# Reading an antibody interface with CbpM

The target is the chaperone modulatory protein CbpM from Thiomonas: MNAPSNANAAPLVGVVLEEQIDITVDQVCALCRVERTQIVHLVEEGVIDPMQPASAVAQWRFSGEALARARRAVRLQRELELNPAAAALVLDLLDEIAALREALRR

The starting binder is an antibody Fv: VH: QVELVQSGAEVKKPGESLKISCKGSGYLSEKHIIGWVRQAPGKGLEWMGEILPYYGDTEYSPSFQGQVTISADKSISTAYLQWSSLKASDTAMYYCARRNRAVIYFTYWGQGTLVTVSS VL: DIALTQPASVSGSPGQSITISCTGTSSDIGAYSPVSWYQQHPGKAPKLMIYEDTMRASGVSNRFSGSKSGNTASLTISGLQAEDEADYYCSSYVSSLGIFVFGGGTKLTVL

Predicted complex (target, then binder):
Amino acid sequence: MNAPSNANAAPLVGVVLEEQIDITVDQVCALCRVERTQIVHLVEEGVIDPMQPASAVAQWRFSGEALARARRAVRLQRELELNPAAAALVLDLLDEIAALREALRR
Amino acid sequence: QVELVQSGAEVKKPGESLKISCKGSGYLSEKHIIGWVRQAPGKGLEWMGEILPYYGDTEYSPSFQGQVTISADKSISTAYLQWSSLKASDTAMYYCARRNRAVIYFTYWGQGTLVTVSS
Amino acid sequence: DIALTQPASVSGSPGQSITISCTGTSSDIGAYSPVSWYQQHPGKAPKLMIYEDTMRASGVSNRFSGSKSGNTASLTISGLQAEDEADYYCSSYVSSLGIFVFGGGTKLTVL
Repeated sequence: MNAPSNANAAPLVGVVLEEQIDITVDQVCALCRVERTQIVHLVEEGVIDPMQPASAVAQWRFSGEALARARRAVRLQRELELNPAAAALVLDLLDEIAALREALRR
Repeated sequence: QVELVQSGAEVKKPGESLKISCKGSGYLSEKHIIGWVRQAPGKGLEWMGEILPYYGDTEYSPSFQGQVTISADKSISTAYLQWSSLKASDTAMYYCARRNRAVIYFTYWGQGTLVTVSS
Repeated sequence: DIALTQPASVSGSPGQSITISCTGTSSDIGAYSPVSWYQQHPGKAPKLMIYEDTMRASGVSNRFSGSKSGNTASLTISGLQAEDEADYYCSSYVSSLGIFVFGGGTKLTVL
């Protein structure tokens, strides 16, 4: 089954997983080695967002950036025993640290 | 660990105004929606509407449009349900409930606020 | 037409299985309109039991299961226990209108 708008466009160069926009919940589960309920809980607590507004889980699509964030959240939860809300806070702080470090390179 | 704490029971007369509140433990982020659900005595649940507190965006059930006002103060993680002129038929239990904007079900519920309107 | 129809009441004996139905239209209950189920004990707030037709909410016993066929969703409670006596509501999201709809509710009595 083909994504209609992307499949018929001119060839894309430099497509990376983090910039893909068609990652399903099942693919996130497989790549993160977690159950569907765990990904749904991350969405419920705002750790990651599907690209669709209020919709059925089966219709959810994630960006590569959301996938990367999910992988980091799952790792934090496993290693530090953080609930999803705590993982969301830690990830936001890490984003801020990365932004500050980038600013300092100037 | 999410907890929604609602304001206490109210006894009012027809024609009086009322504003009840729903405060979330923790923060109300840009992704979280607070809905209001009515339950008249002995009756079922009715979705009244909801608000996305960060942006102030509201949605109302057609049955309640123009009859109540839903508002929020994101700085204190609080949503409100307000009547300008209560009617006896507004006697009900009022629940708030929270969902992430991406899901279509309510994960957390407040304890309810009983509003009694009688002469 | 935006209405979810549930039986007013159902009953069962301890240990039995019971099923509560929730019937709507294709725009209320269909492939893209998942159903959720809420339990409400007298004087208490509703509690989410099932979401996305079949998924159990956190902490909910595996005695509770959900299913959907056509325009009818079902909540099944196996190994019925006294504490299951409560009101049960189905709910769906009508995306074309941006609203939620609840069924009329079903009172479960455990004999």

The site runs from a helix bearing Val40, Val43, Glu44 and Glu45, through a loop containing Gly46, Asp49 and Ala54, to Trp60. It mixes acidic side chains, nonpolar patches and accessible backbone.

Binder residues carry H: or L: for the heavy or light chain, and target residues have no prefix. Numbering is sequential along each chain. Nothing here is measured in a lab: every structure and outcome is a computer prediction. Each mutant is built on the running best, initially the starting design.

## The heavy loops and light CDR2

How should H:Y27L with L:E52R bind relative to the running best?

Prediction: Likely far worse. H:Tyr27 has no consistent target contact, while L:Glu52 rests against Ala56 and Val57 and hydrogen-bonds to the Val57 backbone. The mutant cannot be placed reliably on the target. The charge reversal at a contact position is the natural suspect, but neither substitution is tested alone.

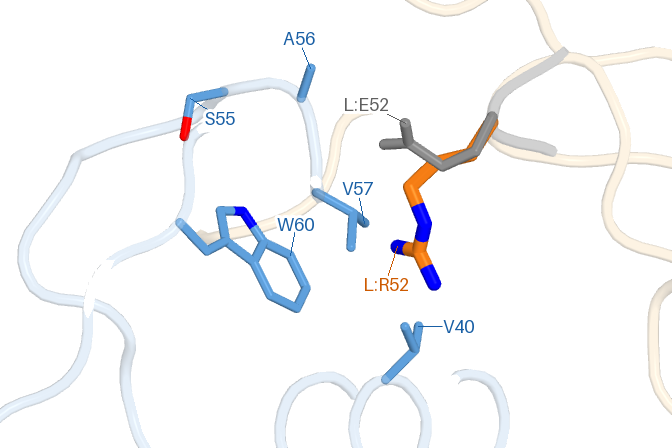
L:E52R is laid onto the earlier pose near Ala56 and Val57, with the old side chain gray, the new one orange and target residues blue. Throughout, dashed lines are the polar contacts of just the one model drawn; the discussion ignores those that don't recur across predictions.

Does H:R101H give the target a stronger partner?

Prediction: No, a weaker one. H:Arg101 only grazes Asp49, Pro53 and Ala54. Histidine packs against Asp49, hydrogen-bonds to it and adds a backbone bond with Ala54. However, H:His32 loses its bond to the Glu44 backbone, so the local gains may come at a cost elsewhere.

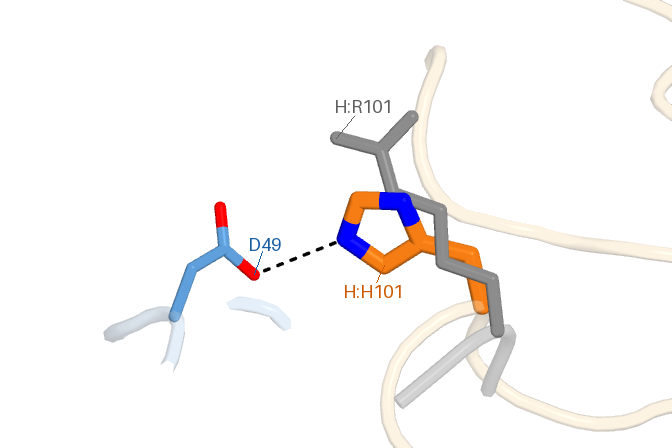
H:R101H is shown beside Asp49.

Is H:Y27R with H:N100W a help, a hindrance or neither?

Prediction: A large hindrance. Unlike H:Tyr27, H:Asn100 is closely engaged, touching Val43 and Glu44 and hydrogen-bonding to the Val43 backbone. Tryptophan may be too bulky there, though with two substitutions and no trustworthy model of the complex, that remains an inference.

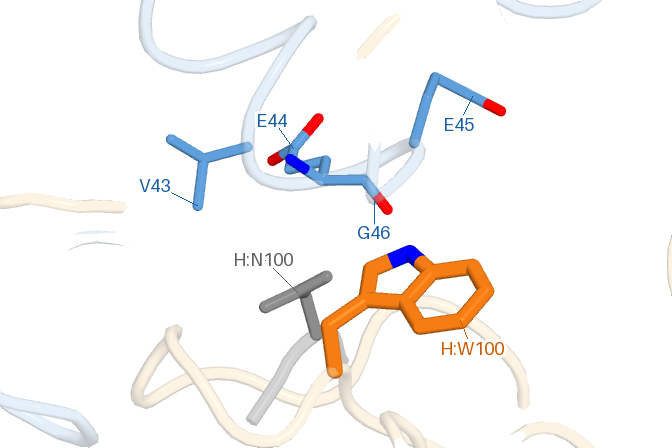
H:N100W is shown with Val43, Glu44, Glu45 and Gly46.

What would you expect from H:K31Q with H:H32V?

Prediction: Expect much weaker binding. In heavy CDR1, H:Lys31 forms a salt bridge with Asp49 and bonds to the Gly46 backbone, while H:His32 bonds to the Glu44 backbone. Glutamine removes the charge, and valine's side chain cannot hydrogen-bond. Either could matter, and the mutant's placement is too uncertain to tell.

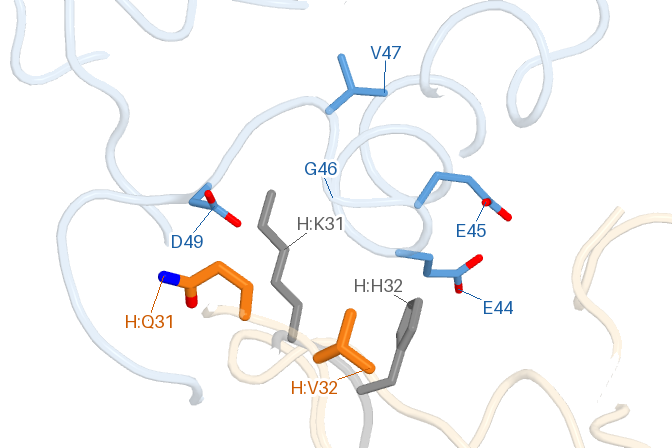
H:K31Q and H:H32V are shown near Glu44, Gly46 and Asp49.

How is binding affected by H:N100Q with L:E52I?

Prediction: Very negatively. Glutamine lengthens the amide side chain that bonds to Val43, and isoleucine removes the polar group that bonds to Val57. No dependable pose emerges to show which change does the damage.

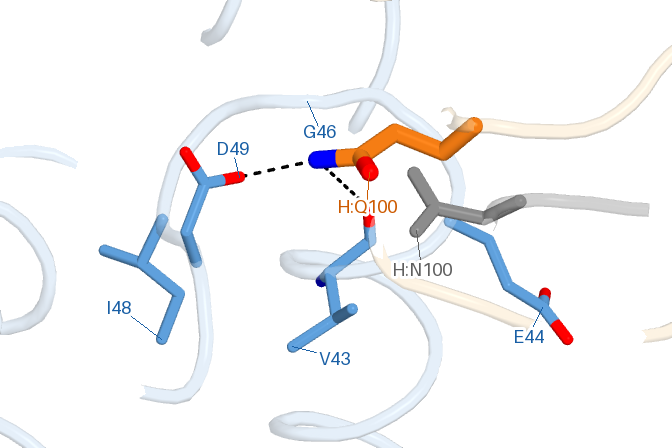
H:N100Q is shown near Val43, Glu44 and Asp49.

## Around Val43, Glu44 and Glu45

How should H:H32F compare with the running best?

Prediction: Likely improved. Histidine's hydrogen bond to the Glu44 backbone gives way to phenylalanine packing against Glu45. Even an acidic residue offers nonpolar carbons, and covering them may be worth more here than the polar contact. This mutant becomes the running best.

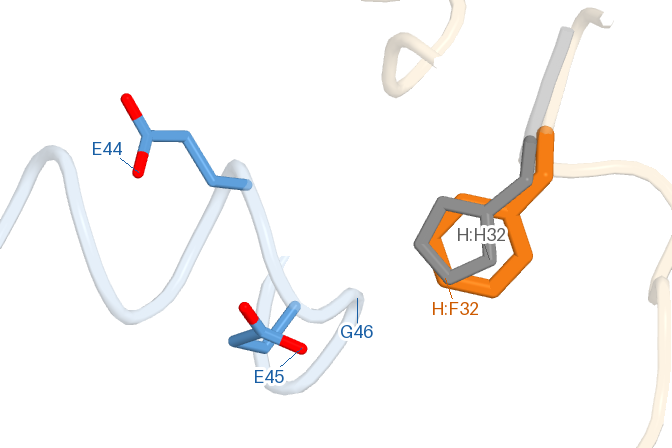
H:H32F is shown with Glu44, Glu45 and Gly46.

Do H:N100Q and H:V103I together make a stronger partner?

Prediction: Yes, a stronger one. H:Gln100 keeps the packing against Val43 and Glu44 but hydrogen-bonds to Asp49 instead of the Val43 backbone. Where valine touches only Trp60, H:Ile103 also reaches Val43 and Glu44. Elsewhere, H:Arg101 gains a salt bridge with Asp49 and H:Thr107 meets Glu44, while L:Met55 leaves Arg36 and Thr37.

An extra carbon in each side chain plausibly improves the fit, and both substitutions are carried forward. Glutamine's acceptance also casts suspicion on L:E52I in the earlier pairing, although the background differs.

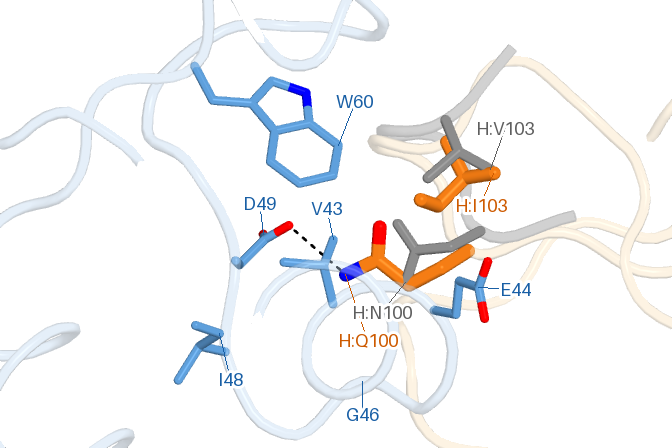
H:N100Q and H:V103I are shown with Val43, Glu44, Asp49 and Trp60.

## The target loop from Asp49 to Ser55

Would H:R99Y with H:R101W help, hinder or do neither?

Prediction: It would hinder greatly. H:Arg99 brushes Ala54, and tyrosine finds no lasting contact. H:Trp101 lies against Asp49, Gln52 and Pro53 and makes a backbone bond with Ala54, but gives up arginine's salt bridge. Together with the histidine mutant, this suggests that positive charge near Asp49 matters more than added packing, though H:R99Y may contribute.

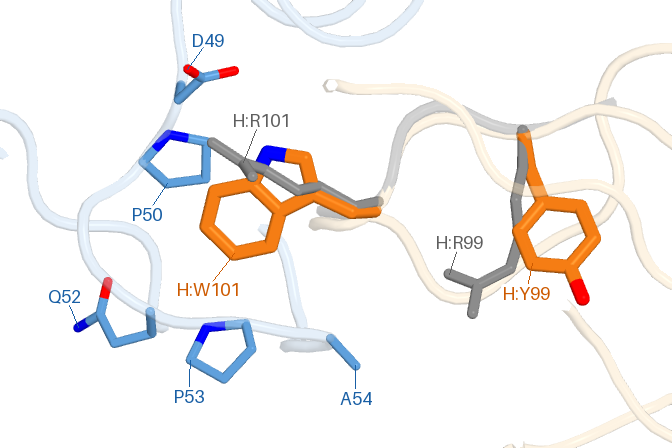
H:R101W and H:R99Y are shown near Asp49, Gln52, Pro53 and Ala54.

What should happen with H:A102S and L:Y32F?

Prediction: Expect far weaker binding. H:Ser102 retains alanine's contact with Pro50 and adds a backbone bond with Ser55, while L:Phe32 loses tyrosine's contact with Gln59. A hydroxyl may be unwelcome beside the nonpolar proline, but these contacts do not explain so large a drop.

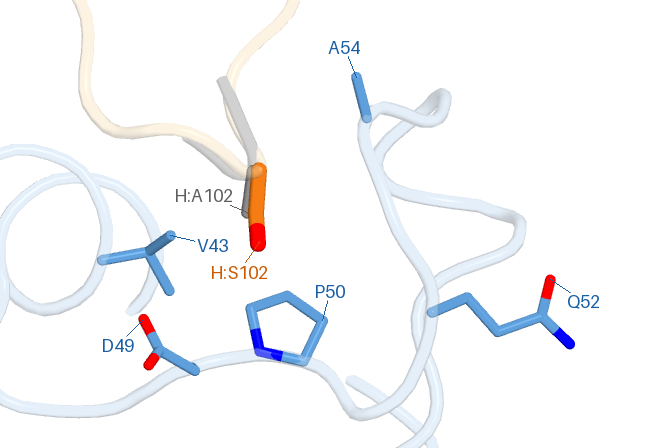
H:A102S is shown near Asp49, Pro50 and Ala54.

## The rim of the interface

How does binding respond to H:D57T with L:Y51V?

Prediction: Positively. Neither residue at H:57, in CDR2, holds a target contact, and the framework substitution L:Y51V removes packing against Val40. Meanwhile, L:Met55 regains Arg36 and Thr37, H:Phe32 reaches Gly46, and H:Thr107 leaves Glu44. A smaller side chain may let the helix settle differently, or shedding a negative charge may suit this acidic site. Both substitutions join the running best.

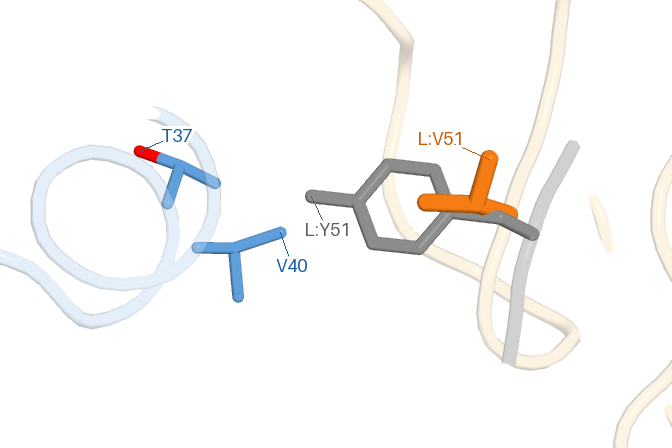
L:Y51V is shown with Thr37 and Val40.

## Heavy CDR3 and its neighbours

Where should H:Q100Y with L:Y93L stand against the running best?

Prediction: Likely severely impaired. H:Tyr100 keeps glutamine's contacts and adds packing against Gly46 and Asp49, while the contact with Ala54 fades at L:Leu93. H:Lys31 gains a salt bridge with Asp49, but both it and H:Phe32 lose hold of Gly46. The large ring may be displacing heavy CDR1, though the light-chain change could also be costly.

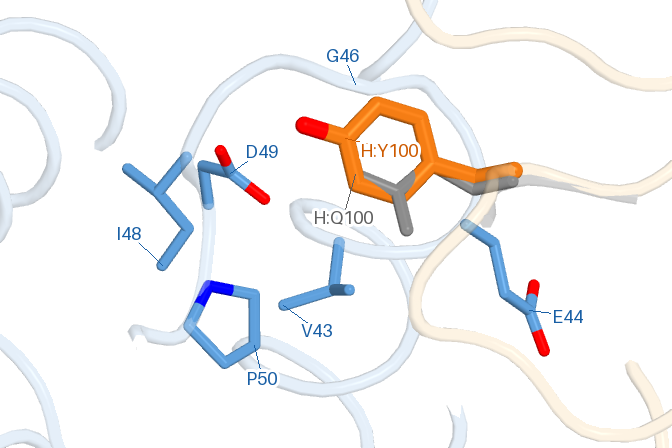
H:Q100Y is shown with Val43, Glu44, Gly46 and Asp49.

Does the target get a stronger partner from H:Y27I with H:Y105I?

Prediction: No, a much weaker one. H:Tyr105 both lies against Glu44 and hydrogen-bonds to it, a combination isoleucine cannot offer. With H:Tyr27 making no regular contact, that loss seems the likelier cause, but the mutant yields no reliable pose, and H:Tyr27 could be supporting its own loop.

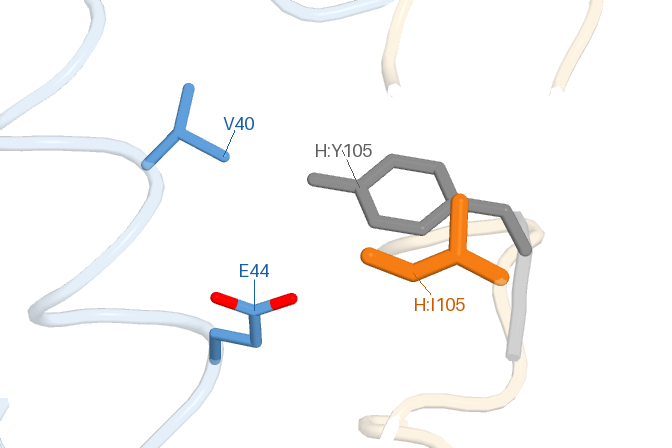
H:Y105I is shown with Val40 and Glu44.

What is your verdict on H:Y108F with L:Y32P: help, hindrance or neither?

Prediction: Neither, really. H:Phe108 stays against Glu45 without tyrosine's hydrogen bond, L:Pro32 drops the Gln59 contact, and H:Thr107 picks up Glu44. Both lost contacts appear dispensable, which points tentatively to H:A102S in its earlier pairing with L:Y32F. The running best is unchanged.

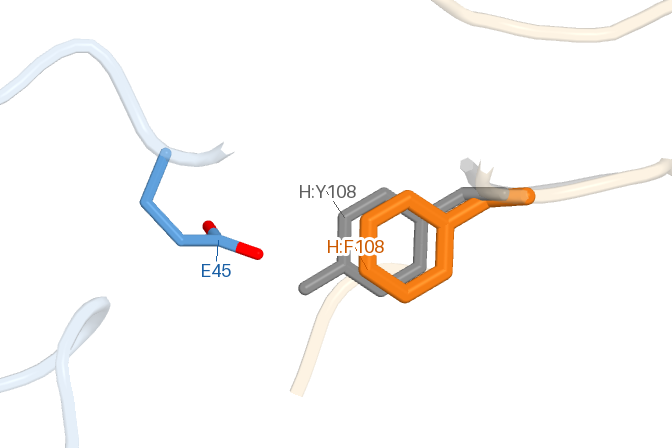
H:Y108F is shown beside Glu45.

What would you expect after H:Q100G and H:I104P?

Prediction: Expect a steep loss of binding. Glycine abandons glutamine's contacts with Val43, Glu44 and Asp49, and proline only skims Ala54 and Ser55, where isoleucine packs. H:Lys31 also loses its packing against Asp49. New hydrogen bonds, from the H:Arg101 backbone to Ala54 and from L:Ser58 to His41, apparently cannot compensate. Glycine and proline may also reshape the loop.

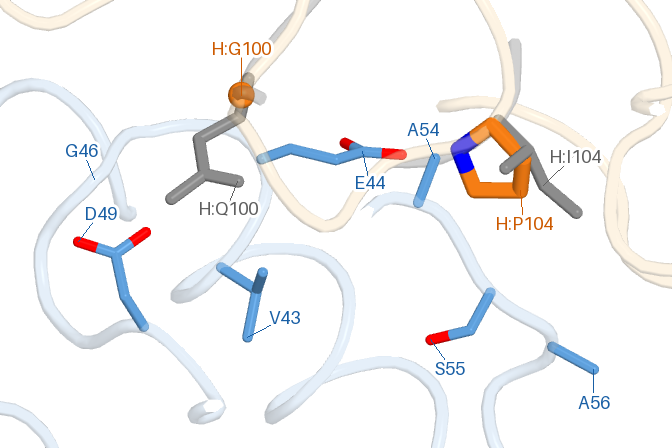
H:Q100G and H:I104P are shown with Val43, Asp49, Ala54 and Ser55.

How is binding affected by H:Q100M with H:Y105K?

Prediction: Negatively, by a wide margin. Methionine lacks the amide that bonds to Asp49. Lysine could in principle pair with Glu44, but lacks the ring that tyrosine lays against it. The complex is too uncertain to interpret, though the result suggests that complementary charge is not enough.

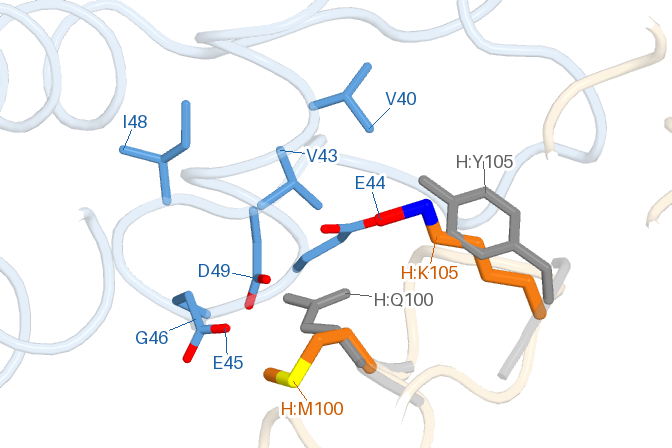
H:Q100M and H:Y105K are shown near Val43, Glu44 and Asp49.

How should H:Q100N with H:A102G fare against the running best?

Prediction: Likely impaired. Asparagine still bonds to Asp49 and recovers the Val43 backbone bond, but no longer packs against Glu44. Glycine keeps the Ser55 backbone bond that alanine now makes and adds one to Trp60, but loses Pro50. The lost packing seems to outweigh the extra hydrogen bonds.

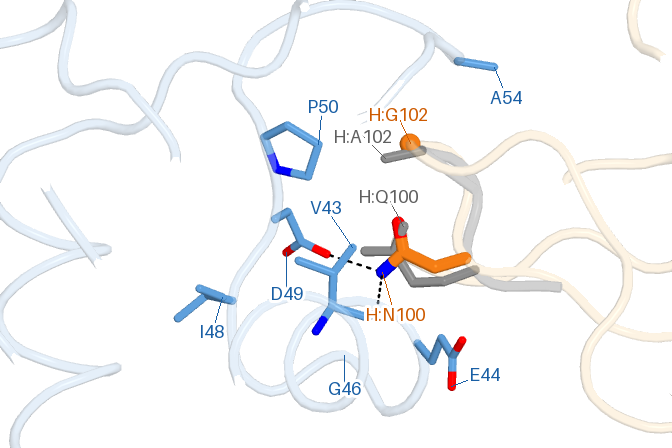
H:Q100N and H:A102G are shown with Val43, Glu44, Asp49 and Pro50.

## What CbpM wants from a binder

The overall best carries H:H32F, H:D57T, H:N100Q, H:V103I and L:Y51V. Its interface is confidently modelled, and it is predicted to bind far better than the start.

Its sequence is: VH: QVELVQSGAEVKKPGESLKISCKGSGYLSEKFIIGWVRQAPGKGLEWMGEILPYYGTTEYSPSFQGQVTISADKSISTAYLQWSSLKASDTAMYYCARRQRAIIYFTYWGQGTLVTVSS VL: DIALTQPASVSGSPGQSITISCTGTSSDIGAYSPVSWYQQHPGKAPKLMIVEDTMRASGVSNRFSGSKSGNTASLTISGLQAEDEADYYCSSYVSSLGIFVFGGGTKLTVL

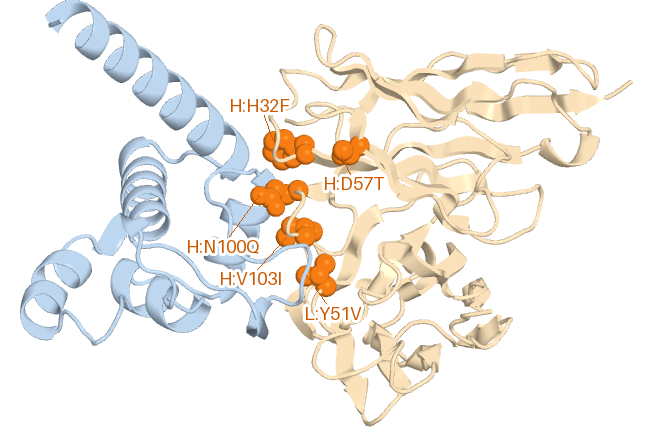
The final complex shows the target in pale blue and the binder in pale orange, with side chains that differ from the start as orange spheres.

The predictions favor an interface centred on heavy CDR3. H:Gln100 and H:Arg101 offer Asp49 an amide and a positive charge, while H:Ala102 puts a methyl group against Pro50. Branched nonpolar side chains cover Val43 and Trp60 (H:Ile103) and Ala54 and Ser55 (H:Ile104).

Along the helix, they favor aromatic rings against the glutamates: H:Tyr105 at Glu44, and H:Phe32 and either tyrosine or phenylalanine at H:108 against Glu45, which also pairs with H:Arg98. H:Lys31 and L:Glu52 supply hydrogen bonds to the target's backbone. At the rim, the smaller L:Val51 and neutral H:Thr57 are favored as a pair.

The predictions argue against large rings or glycine at H:100, replacing H:Arg101, H:Tyr105 or L:Glu52, serine or glycine at H:102, and proline at H:104. Most of these warnings come from paired substitutions, so individual blame remains an inference.